The binder covers a patch of a universal stress protein family protein made up of an exposed strand, the face of a neighbouring helix and a loop rich in hydrophobic side chains.

Target sequence: MHKNVLVCVTQQKTCENLIEHGVELSRDEGSQLYVIHVVNENDKLLYNLSDGDALEYLFEITKDVGANLVVKRSKDVAKAIVDFAVEKDITHIVLGNSKTIDTANNFSMKLQKKLPDVVFVS

Starting binder, a 68-residue minibinder: NNEEEEDEGVDMPLVMEIVREFIEYVRQGVSPEEAFQRILDKYEDILTQARYLMAVRRRARRWVEENQ

Structure prediction before any mutation:
């Protein structure tokens, strides 16, 4: 029962609970845990050489739990996630559902349509 | 610890090649911030992996602090 778990982080400040769910899903031997943060052009995580505290924080959290942190810049967030999920044979996706409004609901449905074999967890 | 991050599973020759290119941009008069953005664009596939991003960024920052 090996799981390749992907935690989708849209905001750094609220990621700990989502990562914790990912850890729980991936605790079986042979399971993998990935954390993906998709960044638009205005997100400070990737923007500058001199300021990276939020990125450092996310990197340290993911390292502490044995997760692989992937940071992508994209204008098409759903496509970036789908492509990564296919590439890494993701079996379970963890998404936040209480903070992002109608866009989050449409986003989750868009991913599920493109990834019909993936189990979505909230 | 930050030192452990520098050694975790990255291809160090590749990291140093990317850092060298960053340095060359700065030596040519490109601002460090612009040089870093050019590296992010050119090596996007590699630098989406946070361990590579962090390894490169930390070394670029260290070089700037020591040379500017």
């Amino acid at each position: 029962m090996h799981k390749n778990v992907l935690v989708c982080v849209t905001q750094q400040k609220t990621c700990e609970n989502l990562i914790e769910h990912g850890v729980e899903l991936s605790r079986d031997e042979g399971s993998q845990l990935y954390v993906i943060h998709v960044v638009n052009e205005n997100d400070k995580l990737l923007y500058n050489l001199s300021d990276g505290d939020a990125l450092e924080y996310l990197f340290e959290i993911t390292k502490d739990v044995g997760a692989n942190l992937v940071v992508k810049r994209s204008k098409d967030v759903a496509k970036a996630i789908v492509d990564f999920a296919v590439e890494k044979d993701i079996t379970h996706i963890v998404l936040g559902n209480s903070k992002t409004i109608d866009t989050a609901n449409n986003f989750s449905m868009k991913l599920q349509k493109k990834l019909p074999d993936v189990v979505f967890v909230s | 610890n930050n030192e452990e991050e520098e050694d975790e599973g990255v291809d160090m020759p590749l990291v140093m090649e990317i850092v060298r290119e960053f340095i060359e941009y700065v030596r040519q008069g490109v601002s460090p911030e612009e040089a870093f953005q050019r590296i992010l664009d050119k090596y996007e596939d590699i630098l989406t992996q946070a361990r590579y991003l962090m390894a490169v960024r930390r070394r670029a920052r260290r070089w700037v602090e020591e040379n500017q």

At the start, binder T48 and A50 form backbone hydrogen bonds with V71 and L69 of the target strand. Binder M54 rests on L55, E56 and F59 of the target helix, while binder F22, E33 and F36 gather around L49 of the target loop. Every structure and outcome here comes from computation, with no experimental measurement behind it. All mutations are in the binder, and each candidate is compared with the baseline, the best design so far.

## Candidate 1

T48S+M54I gives a large predicted gain and becomes the baseline. In helix 4, S48 keeps the backbone bond to target V71 but gives up threonine's packing. In helix 5, I54 stays against target L55 and F59 and leaves E56. Binder Q37 also picks up a hydrogen bond to target R73. With contacts both lost and gained, the source of the improvement is unclear.

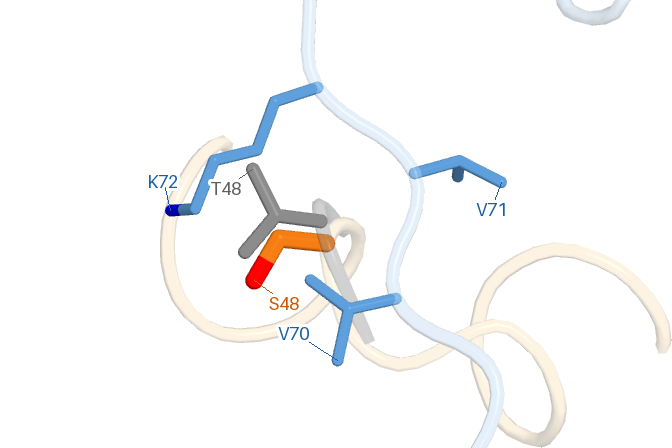
T48S beside target V70, V71 and K72, with the old side chain gray, the new one orange and target residues blue. Dashes in these pictures mark polar contacts in a single prediction; the discussion ignores those that don't recur across predictions.

## Candidate 2

E6L+Q37L underperforms in silico by a wide margin. L6 gives helix 1 a contact with target F59. In helix 3, however, Q37 hydrogen-bonds to target K44, R73 and the Y47 backbone, whereas leucine only grazes R73. Losing those bonds may be costly in this pose.

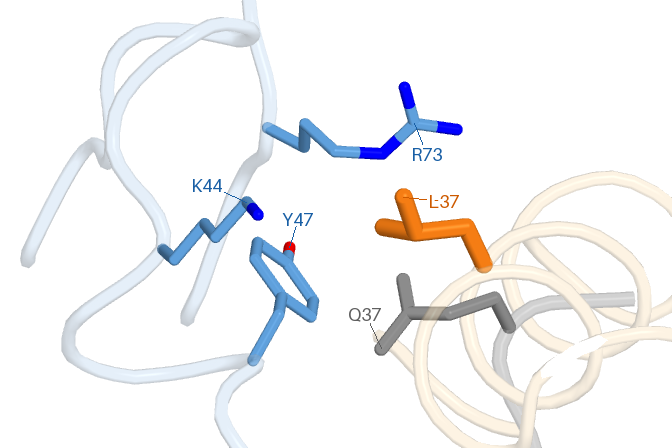
Q37L with target K44, Y47 and R73.

## Candidate 3

With E33I+I54M+R57N, predicted affinity falls sharply. Binder E33 in helix 3 and R57 in helix 5 both hydrogen-bond to the target loop's backbone. Isoleucine cannot do so and settles against target K44 and Y47, while the short asparagine just brushes target L45 and L46. M54 regains target E56, and the pose shifts. The lost loop bonds are a plausible cause.

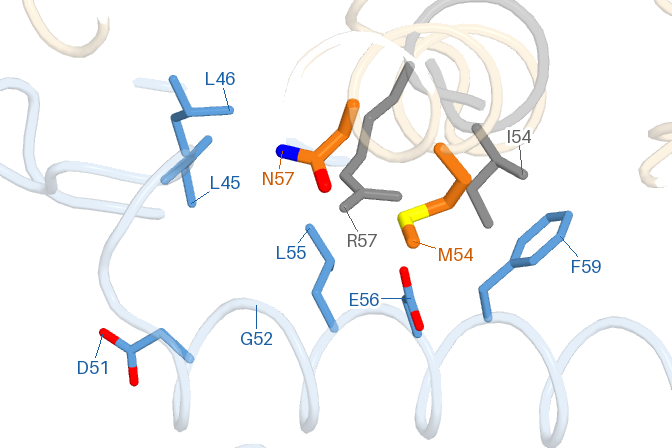
R57N and I54M with target L45, L46, L55, E56 and F59.

## Candidate 4

D7S+L40A+A50L brings a large predicted loss, and the binder can no longer be placed reliably. In the baseline, D7 has no lasting contact, L40 in helix 3 leans on target Y47, and A50, in helix 5, sits against target L69. Leucine may crowd the strand pairing, and trimming L40 may weaken the hold on the loop.

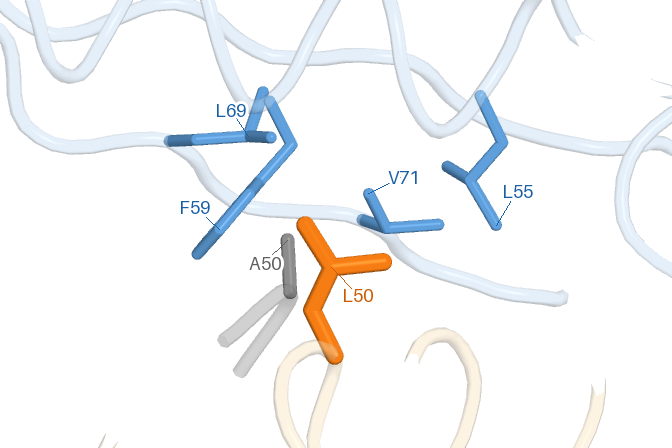
A50L among target L55, F59, L69 and V71.

## Candidate 5

A50V+R61V is expected to hurt badly. V50 touches target F59, L69 and V71, but its backbone bond to L69 disappears. Further along helix 5, position 61 trades target S50 for L49. The branched valine at 50 may hold the two backbones apart, a cost that extra packing would not repay.

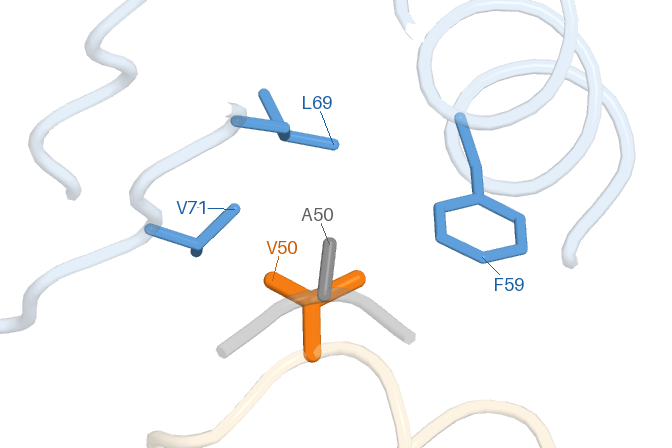
A50V with target F59, L69 and V71.

## Candidate 6

Q37L+A50G+I54M outperforms the baseline in silico and replaces it. G50 keeps the backbone bond to target L69 without a side chain, M54 adds contact with target E56, and L37 forfeits glutamine's hydrogen bonds.

The pose shifts: binder F22 moves from target L49 to L46, and binder F36 from target Y47 to L45. Glycine may permit this seating, in which the Q37 bonds seem dispensable, but no single mutation can be credited.

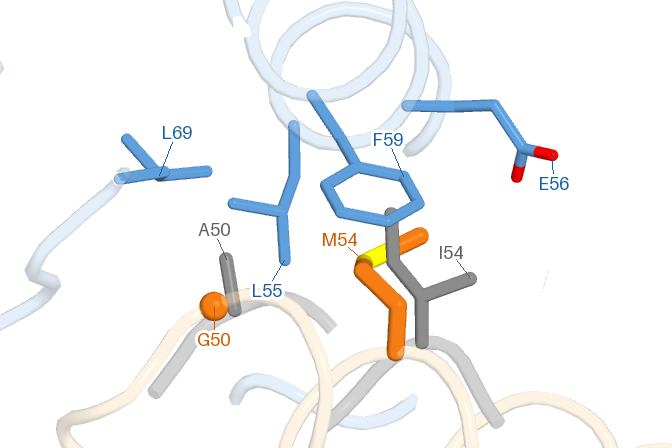
I54M and A50G with target L55, E56, F59 and L69.

## Candidate 7

Predicted affinity falls steeply with L53R+M54G+R61E, and no dependable pose emerges. These helix 5 positions ordinarily span the site: L53 meets target V71, M54 the target helix, and R61 target L46 and Y47. Putting a charge against valine, deleting the methionine side chain and reversing a charge could each contribute.

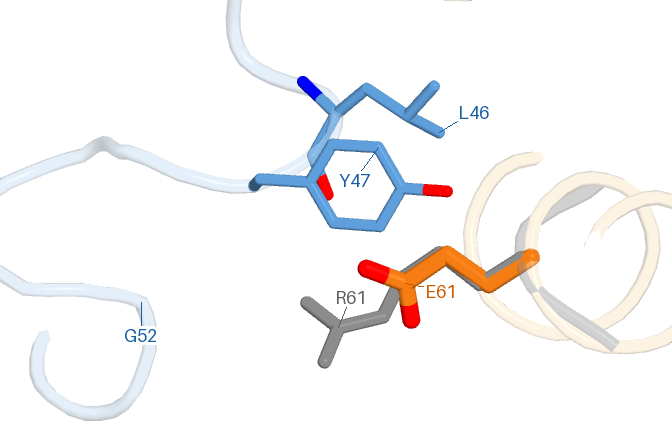
R61E laid onto the earlier pose, with target L46, Y47 and G52.

## Candidate 8

G50L+L53F+R57I is a large predicted loss, leaving the binder's position uncertain. Leucine and phenylalanine add bulk where the baseline meets target L69 and V71. Isoleucine cannot reproduce the hydrogen bonds from R57 to the backbone of target L45 and L46. The strand and loop attachments may be failing together.

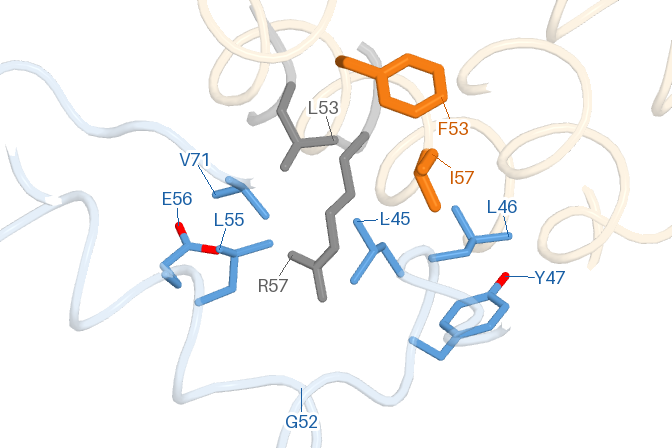
R57I and L53F laid onto the earlier pose, with target L45, L46, L55 and V71.

## Candidate 9

E5V+F22R+F36L strongly underperforms in silico and yields no trustworthy complex. E5 in helix 1 only skims target K63, so the aromatics are likelier to matter. F22 in helix 2 covers target L46, and F36 in helix 3 covers target L45 and L46. A charged arginine and a smaller leucine probably suit those greasy side chains less well.

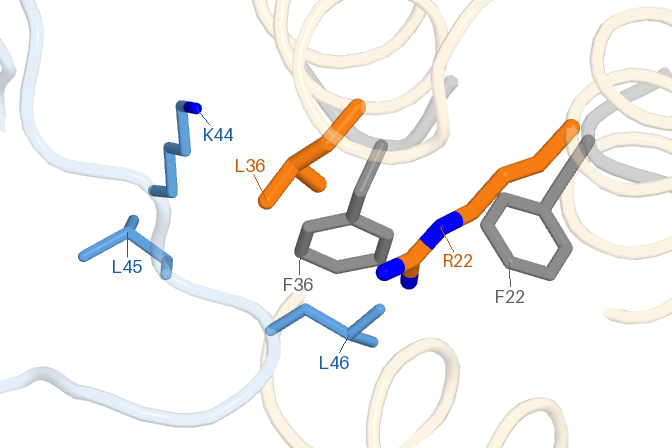
F36L and F22R laid onto the earlier pose, with target K44, L45 and L46.

## Candidate 10

L47Y+R57W is expected to hurt greatly, and its pose is unresolved. Binder L47 in helix 4 has only a glancing contact with target V71, whereas R57 bonds to the target loop and lies against target L55. Tryptophan lacks arginine's flexibility and its several hydrogen bond donors, though the bulk of Y47 could also matter.

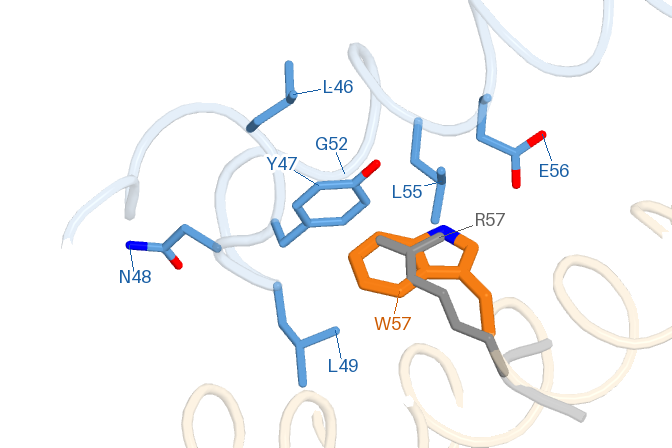
R57W with target L46, Y47, N48, L49, L55 and E56.

## Candidate 11

For E6H+L37W, predicted affinity falls a long way. H6 removes a negative charge near target E56 and E60. W37 lies against target V39, L45 and R73 and bonds to the D43 backbone, while binder L40 loses target L45 and R73. Tryptophan may be displacing useful packing, since its own contacts do not explain the loss.

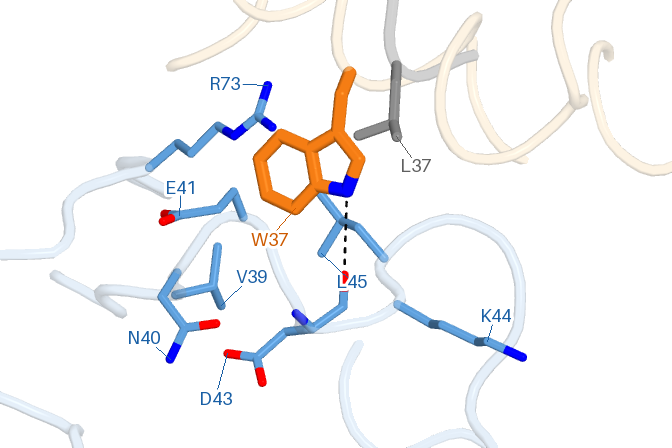
L37W with target V39, D43, L45 and R73.

## Candidate 12

P13E+L37E+G50A produces a large predicted loss. Position 13 in helix 2 has no steady contact before or after. E37 forms a salt bridge with target R73, and A50 adds packing on target F59 and L69 while keeping its backbone bond. Yet the pose shifts, with binder F22 returning from target L46 to L49. Even a methyl group at 50 may favor the earlier seating.

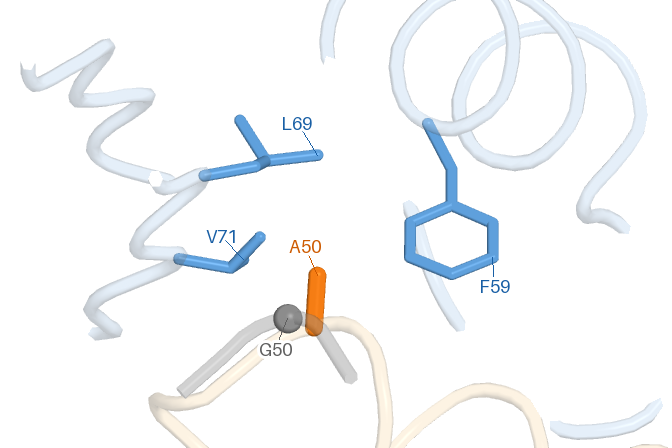
G50A with target F59, L69 and V71.

## Candidate 13

L37E+S48T leaves predicted affinity essentially unchanged, and the baseline stays. E37, like leucine, makes only faint contact. T48 preserves the backbone bond to target V71 and the packing on K72. Since L37E is tolerated here, G50A or P13E is the likelier cause of the loss in candidate 12.

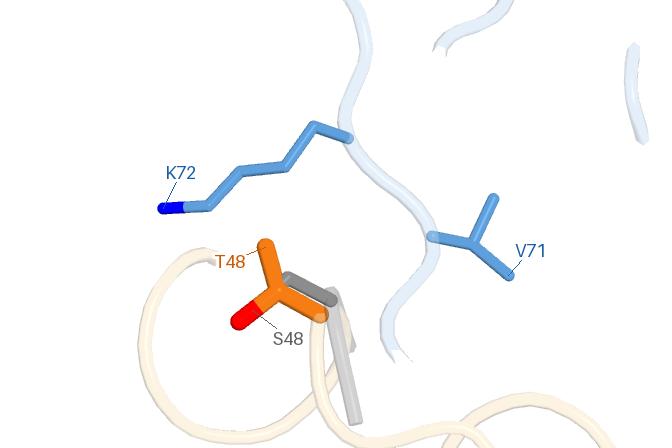
S48T with target V71 and K72.

## Candidate 14

L37D+Q49N+M54L underperforms in silico. D37 gains a salt bridge with target K44, and binder loop position 49 still hardly touches target L69. L54 meets the same target helix residues as methionine, although binder R57 loses target L55. Leucine's shape may fit less well, but the contacts offer no clear explanation.

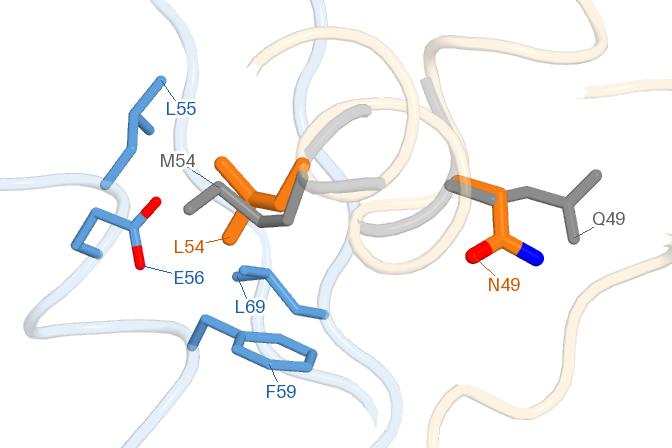
M54L and Q49N with target L55, E56, F59 and L69.

## Candidate 15

G50V+R57I is expected to hurt severely, and no reliable pose is found. Valine adds a branched side chain where G50 bonds to target L69, and isoleucine removes the group that bonds to target L45 and L46. This resembles candidate 8 with L53 left intact, though the two mutations remain unseparated.

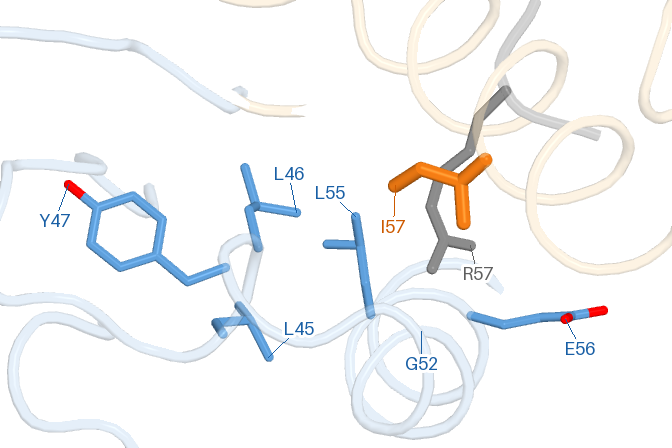
R57I with target L45, L46, Y47, L55 and E56.

## Candidate 16

Predicted affinity falls with S31K+S48T+M54F. K31, in a binder loop, makes no lasting contact, and T48 keeps its bond to target V71 but leaves K72. F54 still covers target L55, E56 and F59, yet binder F22 and F36 slip off target L46 and L45. As S48T is tolerated in candidate 13, the rigid ring is the likelier disturbance.

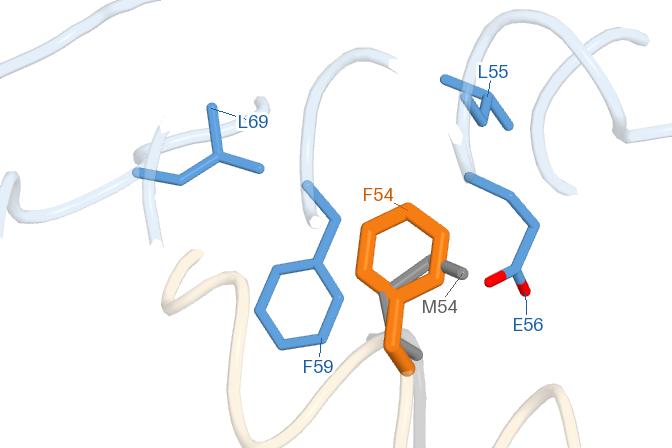
M54F with target L55, E56, F59 and L69.

## Candidate 17

E33K+F36M+S48R gives a predicted loss. K33 loses glutamate's salt bridge to target K44, and M36 touches target Y47 in place of L45 and L46. R48 retains the backbone bond and pairs with target E87, but brings a positive charge close to target K72. A looser grip on the loop may outweigh the new salt bridge.

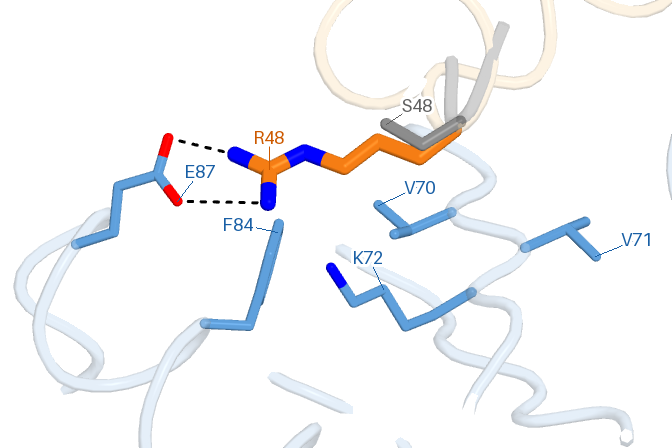
S48R with target V71, K72 and E87.

## Candidate 18

With E6L+L14I+D45E, predicted affinity rises, and all three mutations are kept. L6 replaces an acid near target E56 and E60 with a hydrophobic contact on target F59. I14 in helix 2 has no steady contact, and E45 in helix 4 approaches the like-charged target E87. E6L is the most plausible contributor, though it is not isolated and also appears in the loss of candidate 2, with Q37L on a different baseline.

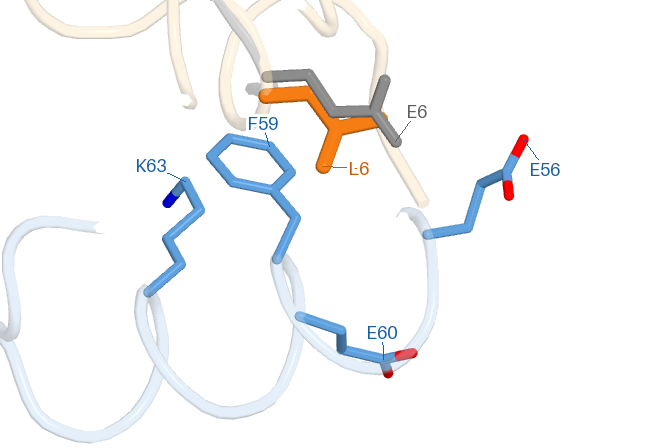
E6L with target E56, F59, E60 and K63.

## The resulting design

Candidate 18 is the best overall, a large predicted gain over the start with a confidently modelled interface. It carries E6L+L14I+Q37L+D45E+T48S+A50G, with position 54 back at methionine.

Final sequence: NNEEELDEGVDMPIVMEIVREFIEYVRQGVSPEEAFLRILDKYEEILSQGRYLMAVRRRARRWVEENQ

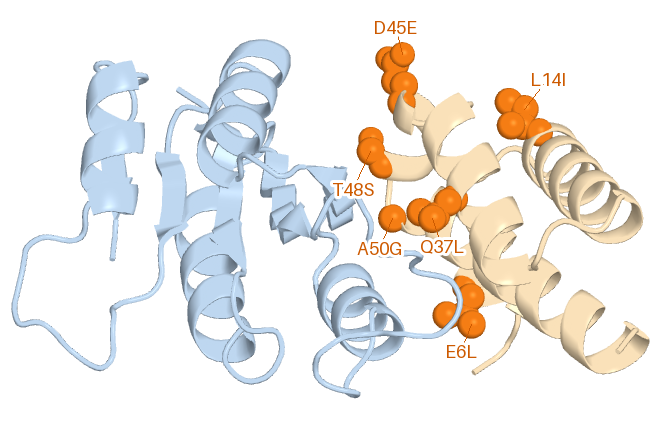
The final complex, with the target pale blue, the binder pale orange and side chains that differ from the start as orange spheres.

The predictions favor a binder that pairs its backbone with target V71 and L69 through positions 48 and 50. Serine or threonine suits 48, while 50 should be tiny, preferably glycine in the final pose. Nearby, binder L53 covers target V71, and a flexible M54 spans target L55, E56 and F59. Leucine appears preferable to an acid at position 6.

At the target loop, the predictions favor aromatic binder F22 and F36 over target L45 and L46, supported by binder L40. They also favor arginine at 57 to bond with the loop backbone and at 61 to lie along the loop, both pairing with target E56.

Changes to avoid are valine or leucine at 50, replacement of R57, tryptophan at 37, and charges at hydrophobic positions 22 and 53. These preferences are inferred from combined mutations. Across them, added contacts are expected to help little when they come at the cost of backbone bonds or established loop packing.